# Substitutions in a minibinder against a Helarchaeota peptidase M10 domain protein

The target is a peptidase M10 metallopeptidase domain-containing protein from Candidatus Helarchaeota archaeon.

Target sequence: MSMEKFAPDLYNMSEWALLRLFRVVTGLKLVYNPDLKRISLITLDDVEDAIIETISDLVSAEFEIQIEPVGKPIEYRNSTRGHFLNTSRLTSKLKKILPSDKETALMVVTNYWLSPTPFLLSRILHTIFPILGITYLLDGICYVTTLDGRLTKELIQFAAIHEVGHLLGLHGYPLTWLRKKKNREKEK

Starting minibinder sequence: MSISQIIKFVIKEFFPKDEKKFQRVMREAVEKNLDPDETLELAKKNGFSKEQQEAFLFIYDLLKGQAG

Backbone model:
């Protein structure tokens, strides 16, 4: 899937609807983290180093946030089935082992397909649209996937910027980043 | 079909006569930042059927995960 076939404006409108629904259903307002300075990067599986470097460089340059790898191995296989990673289950485990502070969030980068729900329903969701990333704002944890190598480098970059934007409360920031990238390409 | 439309459908399908109770219990789950097992137990404690407990967790997971 290329950036030209991806509809970022419609994608952002969908997310605003979910934020409104969250407030309607729970009566709560999400609180974002403007003090975020560091992201601890967790690599679960054999994600290519070039992808990790690309995400790290991009996030550091765009947000002035430092990327630091997690020094401890994370057992994750209890949260997987086939190609799917249950992100809700893994997040519950991560927040017990690696609690975030105000200045630090976690980013999980993986080839697994992201499944916020039971795996059968996630298979259905992925036939309608792929899930490129997820942010658990209340836990300070986000996910970026390569969809087992099916995503272009550009879409992985978009997802990484987008999920960090969620942590910071910058809904719509991927569109701003896309405009900056297009302008730089025109100057070449 | 968006994730918000899926959530609305599941709420209507599984909680058509329990919307206010659903909202109060969901608010508690989010305020306490419950894990999946704790969320199922909260739903059970509040008298939701087994099918409703599973739907409640499904909605909770989708609401907490800002999927893009």
């Amino acid at each position: 899937m290329s950036m030209e076939k991806f509809a970022p404006d419609l994608y952002n409108m969908s997310e605003w609807a979910l934020l409104r629904l969250f407030r309607v259903v729970t009566g709560l307002k999400l609180v974002y983290n403007p003090d975020l300075k560091r992201i601890s990067l967790i690599t679960l599986d054999d994600v290519e180093d070039a992808i990790i470097e690309t995400i790290s460089d991009l996030v550091s340059a765009e947000f002035e946030i430092q990327i630091e790898p997690v020094g401890k191995p994370i057992e994750y296989r209890n949260s997987t089935r086939g190609h799917f990673l249950n992100t809700s289950r893994l997040t519950s485990k991560l927040k017990k082992i690696l609690p975030s502070d105000k200045e630090t969030a976690l980013m999980v980068v993986t080839n697994y397909w992201l499944s916020p729900t039971p795996f059968l329903l996630s298979r259905i969701l992925h036939t309608i649209f792929p899930i490129l990333g997820i942010t658990y704002l209340l836990d300070g944890i986000c996910y970026v996937t390569t969809l087992d190598g099916r995503l272009t480098k550009e879409l992985i970059q978009f997802a990484a910027i987008h999920e960090v934007g969620h942590l910071l409360g910058l809904h719509g920031y991927p569109l701003t980043w896309l405009r900056k990238k297009k302008n730089r390409e025109k100057e070449k | 079909m968006s994730i918000s439309q899926i959530i609305k459908f599941v709420i209507k399908e599984f909680f058509p006569k329990d919307e206010k109770k659903f909202q109060r219990v969901m608010r508690e789950a989010v305020e306490k930042n419950l894990d999946p097992d704790e969320t199922l137990e909260l739903a059970k404690k509040n008298g939701f059927s087994k099918e409703q407990q599973e739907a409640f967790l499904f909605i909770y997971d989708l609401l907490k995960g800002q999927a893009g």

All structures and binding effects described here are computed predictions, not experimental measurements.

## Isoleucine 7 to leucine, leucine 63 to isoleucine

This variant underperforms in silico, and the starting design remains the current lead. Originally, binder Ile7 (helix 1) and Leu63 (helix 4) both touch target Leu21, with Leu63 also reaching target Phe22 and Val25. The variant cannot be placed reliably, so any effect of altered side-chain branching is conjecture.

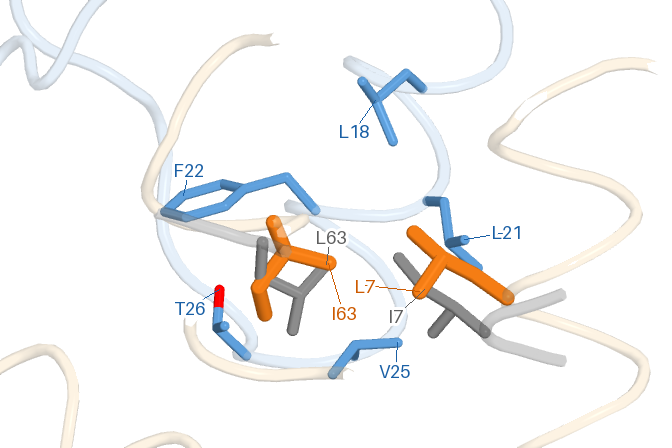
Binder isoleucine 7 to leucine and leucine 63 to isoleucine near target Leu21, Phe22 and Val25, with old side chains gray, new ones orange and target residues blue. In every panel, a dashed line is a polar contact in that particular model; only those that persist from model to model count as bonds in the text.

## Serine 4 to asparagine, aspartate 35 to tryptophan, alanine 67 to arginine

Predicted binding is greatly reduced. In the lead, Ser4 touches target Ala17, loop residue Asp35 forms a salt bridge with target Lys96, and Ala67 grazes target Ile131 and Ile134. Arginine may suit those nonpolar neighbours poorly, but the variant's position is too uncertain to tell.

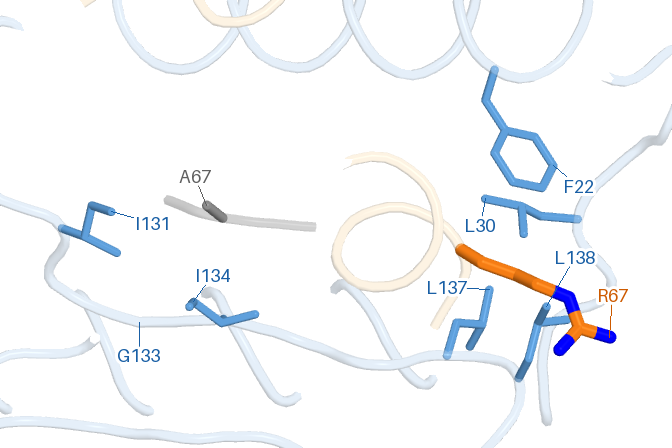
Alanine 67 to arginine, laid onto the earlier design's pose, near target Ile131, Gly133 and Ile134.

## Leucine 34 to methionine, proline 36 to leucine, lysine 64 to tyrosine

The variant is far inferior by the score and has no dependable binding geometry. Binder Leu34 and Pro36 are marginal to the interface, whereas Lys64 pairs with target Asp139. Tyrosine cannot form that salt bridge, which may contribute.

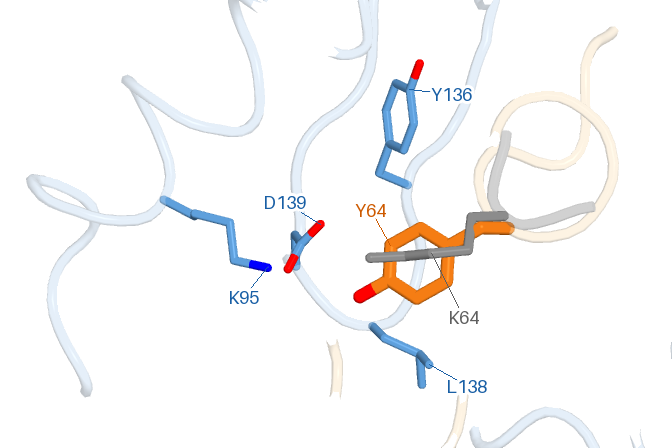
Lysine 64 to tyrosine near target Lys95 and Asp139.

## Phenylalanine 58 to leucine, leucine 62 to methionine

Predicted binding is essentially unchanged, and the lead stands. On helix 4, Leu58 preserves the contacts with target Thr117 and Leu121, while Met62 keeps target Thr117 but loses Pro116. This patch appears to tolerate different hydrophobic shapes.

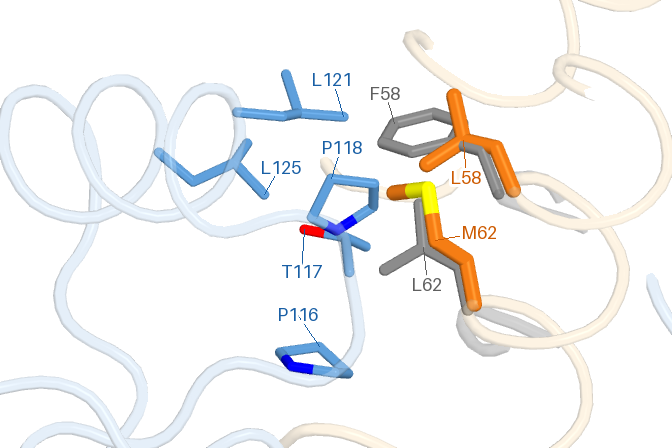
Phenylalanine 58 to leucine and leucine 62 to methionine near target Pro116, Thr117 and Leu121.

## Alanine 67 to isoleucine

The modelled interface improves, and this variant becomes the current lead. Alanine in the binder's terminal strand hardly reaches the target, whereas isoleucine nestles among target Pro116, Phe129, Ile131 and Ile134. Filling this hydrophobic space probably explains the gain. Binder Gly68 also exchanges a backbone hydrogen bond with target Gly133 for one to His162.

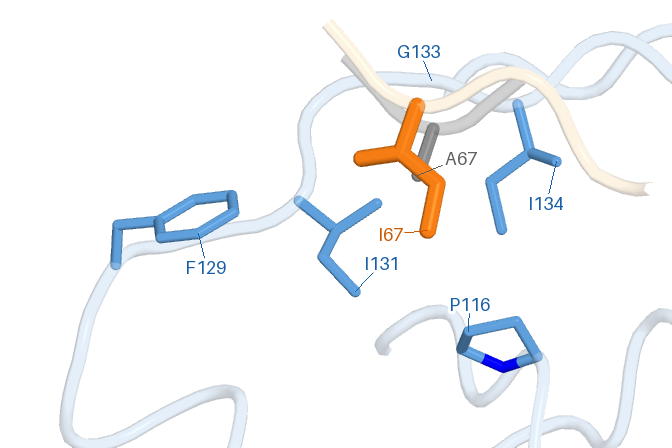
Alanine 67 to isoleucine among target Pro116, Phe129, Ile131 and Ile134.

## Glutamine 66 to glutamate

This substitution is predicted to impair binding. Glu66 retains the backbone pairing with target Thr135, trades contact with target Leu30 for Leu19, and hydrogen-bonds to target His171. Binder Gly68 reverts from target His162 to Gly133. The cost of placing a charge beside leucine may outweigh the new bond.

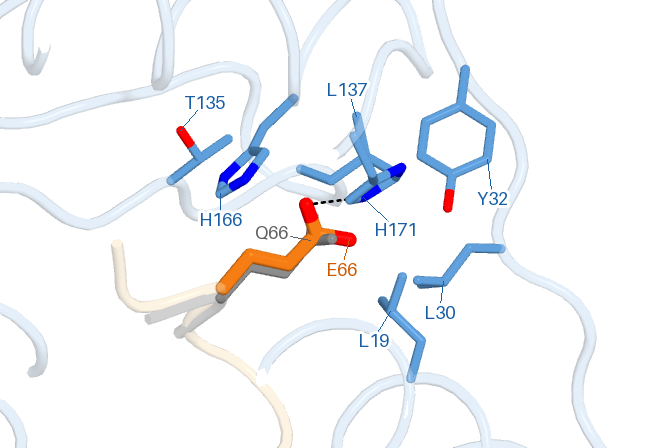
Glutamine 66 to glutamate near target Leu19, Leu30, Thr135 and His171.

## Glycine 65 to alanine, glycine 68 to serine

The variant outperforms in silico and becomes the current lead. Ala65 rests against target Tyr136, which glycine only brushes. Terminal Ser68 keeps a bond to target His162, hydrogen-bonds to target Tyr11 and Glu163, and pairs with the backbone of target Leu132 and Gly133. Either small addition could help anchor the binder's strand.

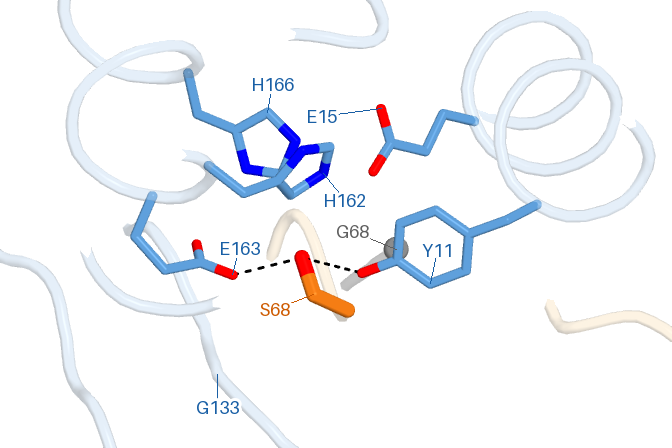
Glycine 68 to serine near target Tyr11, Gly133, His162 and Glu163.

## Isoleucine 3 to methionine, leucine 62 to arginine

The modelled interface deteriorates. Binder Ile3 lies against target Leu18 and Phe129, but Met3 finds no stable partner. Arg62 touches target Pro116 and hydrogen-bonds to Thr117, while binder Lys64 loses its salt bridge to target Asp139. The losses plausibly outweigh the gains.

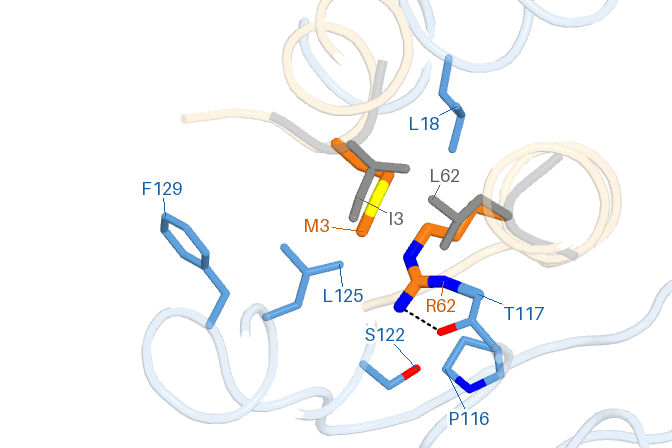
Isoleucine 3 to methionine and leucine 62 to arginine near target Leu18, Thr117 and Phe129.

## Alanine 65 to leucine, serine 68 to aspartate

Predicted binding falls sharply, and no reliable complex emerges. Leucine may be too bulky beside target Tyr136, and aspartate would put a negative charge where serine bonds to target Glu163. Both explanations remain tentative.

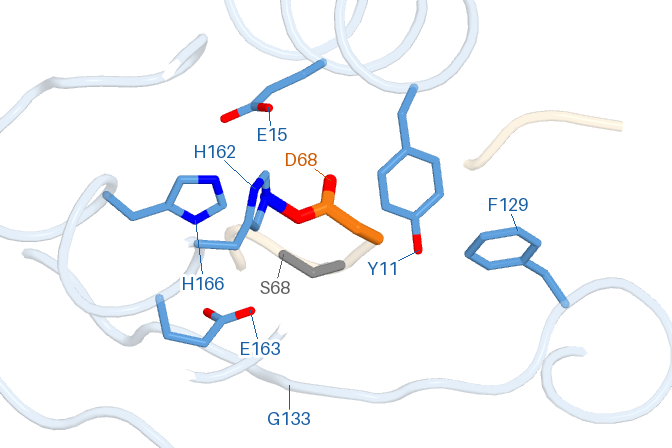
Serine 68 to aspartate near target Tyr11, His162 and Glu163.

## Serine 4 to alanine, glutamine 23 to lysine, threonine 39 to alanine

This variant is superior by the score and becomes the current lead. Binder positions 4 and 23 still touch target Ala17 and Val25, respectively, and position 39 stays off the interface. Binder Val30 gains target Thr26, and Asp35 forms a salt bridge with target Lys95. The substituted sites show no new contacts, so helix stabilization by alanine is only one possible cause.

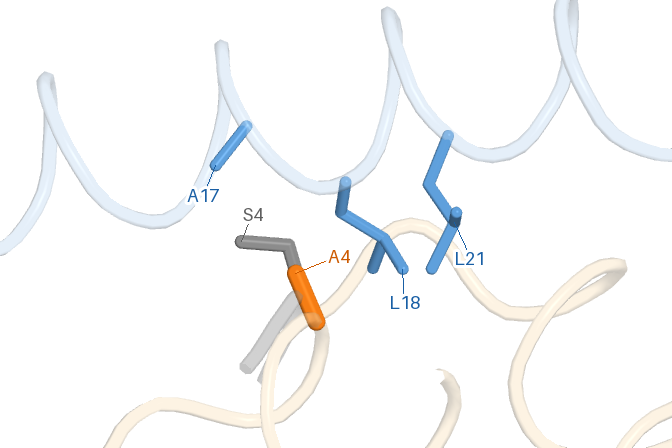
Serine 4 to alanine near target Ala17, Leu18 and Leu21.

## Isoleucine 3 to glutamate, alanine 4 to arginine

The pair is predicted to impair binding severely. Glu3 still touches target Leu18, and Arg4 extends from target Ala17 to Leu21. Both bring charge onto a nonpolar helix face, a likely penalty despite a new salt bridge between binder Asp37 and target Arg89.

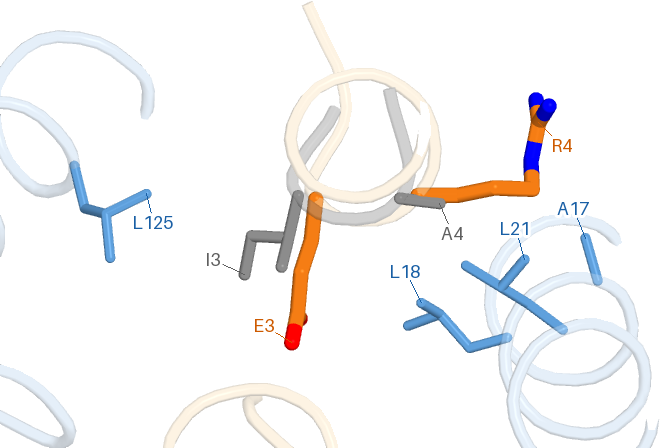
Isoleucine 3 to glutamate and alanine 4 to arginine near target Ala17, Leu18 and Leu21.

## Isoleucine 7 to histidine, leucine 62 to histidine

The variant performs much like the current lead, which is retained. His7 maintains contact with target Leu21. His62 keeps target Thr117, adds Pro116 and hydrogen-bonds to target His126, while binder Ile67 loses target Pro116. Gains and losses may cancel.

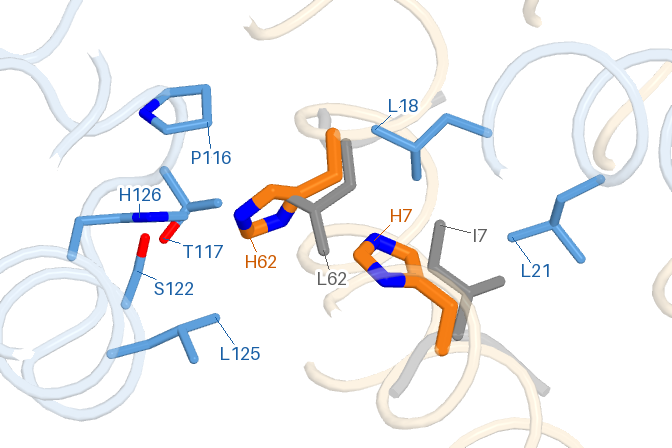
Isoleucine 7 to histidine and leucine 62 to histidine near target Leu21, Thr117 and His126.

## Lysine 23 to methionine, lysine 64 to glutamate

Predicted binding is strongly reduced, leaving the variant's placement unresolved. In the lead, Lys23 touches target Val25 and Lys64 lies near target Lys95. Glutamate might complement that lysine, but could be repelled by target Asp139, the partner of Lys64 in earlier models.

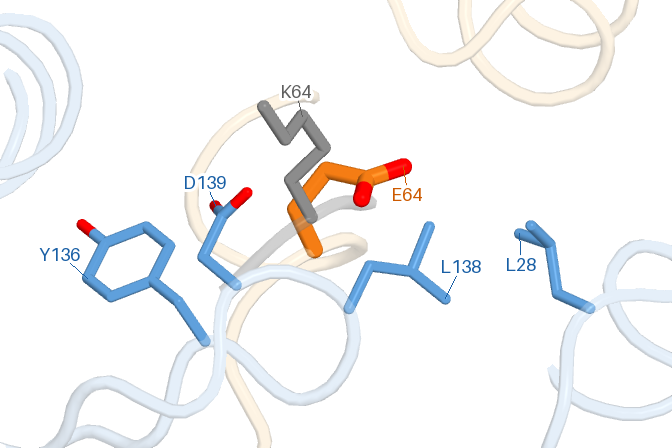
Lysine 64 to glutamate near target Tyr136 and Asp139.

## Methionine 1 to leucine, alanine 65 to leucine

The variant underperforms by a wide margin in silico. Binder position 1 contributes little contact in either form. Leu65 spreads from target Tyr136 to Pro116 and Ile134, but binder Gln66 and Ile67 lose side contacts with target Thr135 and Pro116, respectively. Both Leu65 variants fare badly, suggesting that bulk here disturbs the adjoining strand.

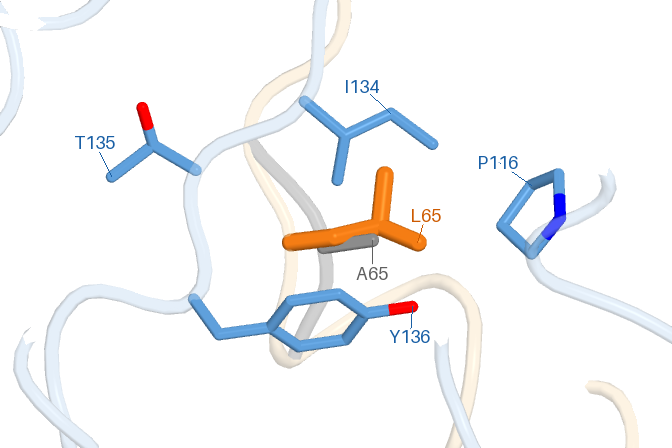
Alanine 65 to leucine near target Pro116, Ile134 and Tyr136.

## Serine 2 to leucine, methionine 26 to alanine, proline 36 to alanine

Predicted binding shows little change, so these substitutions are not adopted. Leu2 gains target Leu125, Ala26 gives up most of methionine's contact with target Val25, and Ala36 loses a marginal contact. The added hydrophobic contact may offset the lost one.

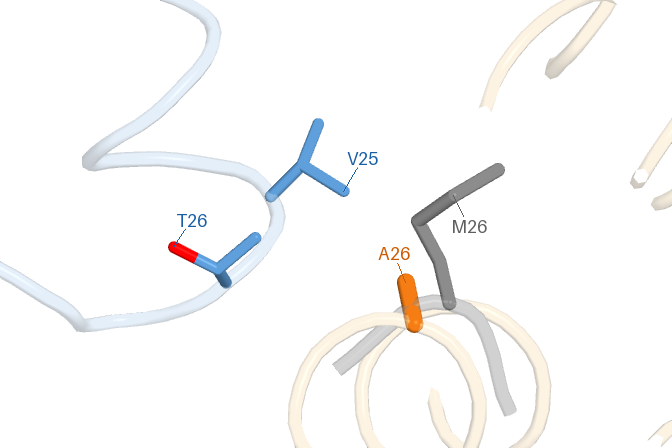
Methionine 26 to alanine near target Val25 and Thr26.

## Lysine 23 to leucine, glutamate 31 to leucine, leucine 63 to glutamate

The modelled interface deteriorates markedly. Leu23 adds target Phe22, but Leu31 loses target Leu28, and Glu63 keeps target Phe22 while losing Val25. The binder shifts, and helix 1 releases target Ala17, Leu18 and Leu21. A carboxylate against this hydrophobic surface is a plausible cause, though it is not isolated.

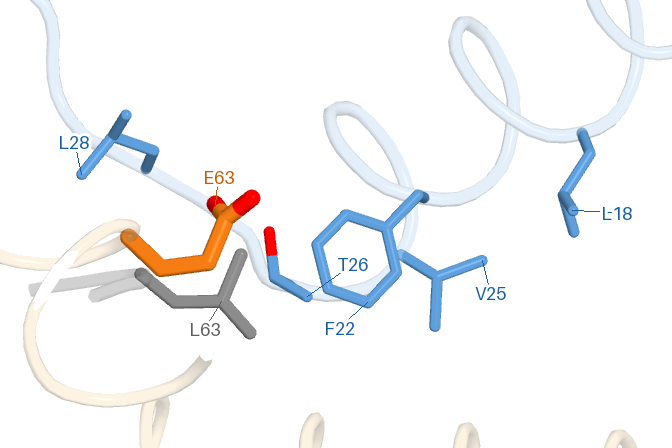
Leucine 63 to glutamate near target Phe22 and Val25.

## Asparagine 33 to glutamate, aspartate 35 to asparagine

The variant is inferior by the score. Binder Asn33 hydrogen-bonds to target Lys95 and Asp139, whereas Glu33 forms a salt bridge with the former but brings like charge near the latter. Asn35 forfeits the salt bridges to target Lys95 and Lys96 and scarcely reaches Ser92. Either change could weaken the loop's predicted hold.

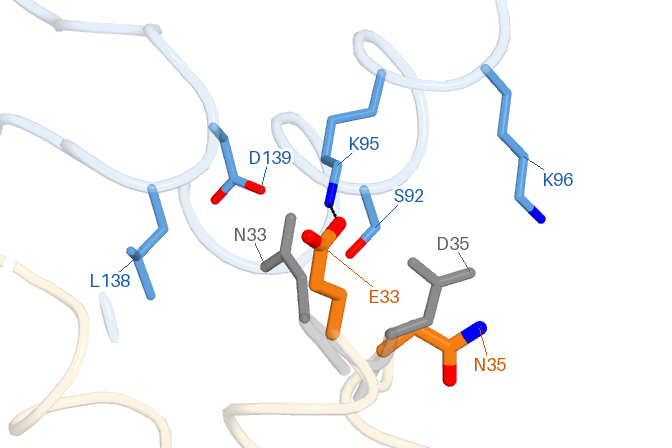
Asparagine 33 to glutamate and aspartate 35 to asparagine near target Lys95, Lys96 and Asp139.

## Aspartate 35 to phenylalanine, leucine 40 to lysine

Predicted binding is improved, and this variant becomes the current lead. Phe35 lies against target Ser92, Lys95 and Lys96, so ring contact with the lysines' aliphatic stems may compensate for the lost salt bridges. Binder Leu62 and Leu63 also regain target Pro116 and Leu21, respectively. Position 40 remains off the interface, although lysine could contribute indirectly.

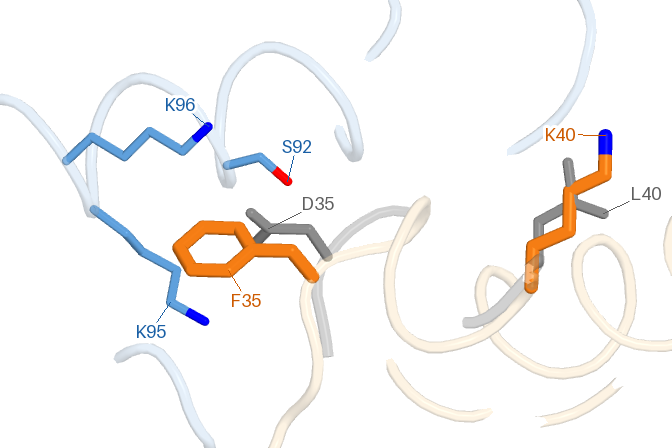
Aspartate 35 to phenylalanine and leucine 40 to lysine, with target Ser92, Lys95 and Lys96.

## Final design and target preferences

The best design carries Ala4, Lys23, Phe35, Ala39, Lys40, Ala65, Ile67 and Ser68. It far outperforms the starting design in silico, and its interface is predicted with confidence.

Final sequence: MSIAQIIKFVIKEFFPKDEKKFKRVMREAVEKNLFPDEAKELAKKNGFSKEQQEAFLFIYDLLKAQIS

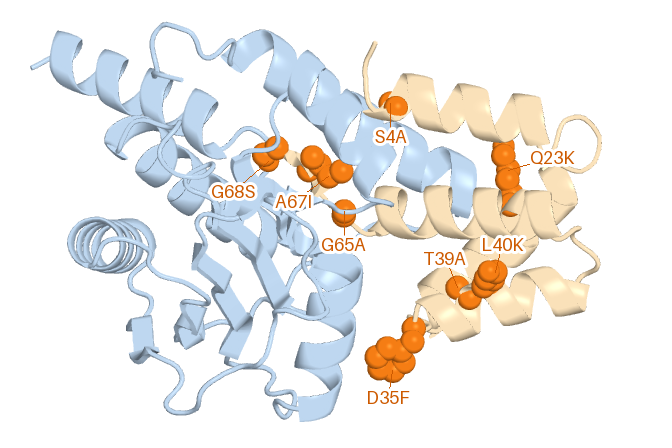
The final complex, with the target pale blue, the binder pale orange and side chains that differ from the start as orange spheres.

The predictions favor a closely fitted terminal strand on the binder: small Ala65 against target Tyr136, neutral Gln66 paired with target Thr135, hydrophobic Ile67 beside target Pro116 and Ile131, and small, polar Ser68 at target His162 and Glu163. Only the substitutions at positions 66 and 67 are tested alone, so other preferences are less certain.

The target helix spanning Ala17 to Val25 favors nonpolar partners, notably binder Ile3, Ala4 and Leu63, with binder helix 2 extending the contact to target Leu28. Binder Asn33 and Lys64 complement target Asp139, and Phe35 suits target Lys95 and Lys96, although a variant containing Trp35 fares poorly. Binder positions 7, 26, 58 and 62 appear more tolerant.

The predictions disfavor charge at binder positions 3, 4 and 63, acidic side chains at 33, 66 and 68, replacement of Lys64, and bulk at 65.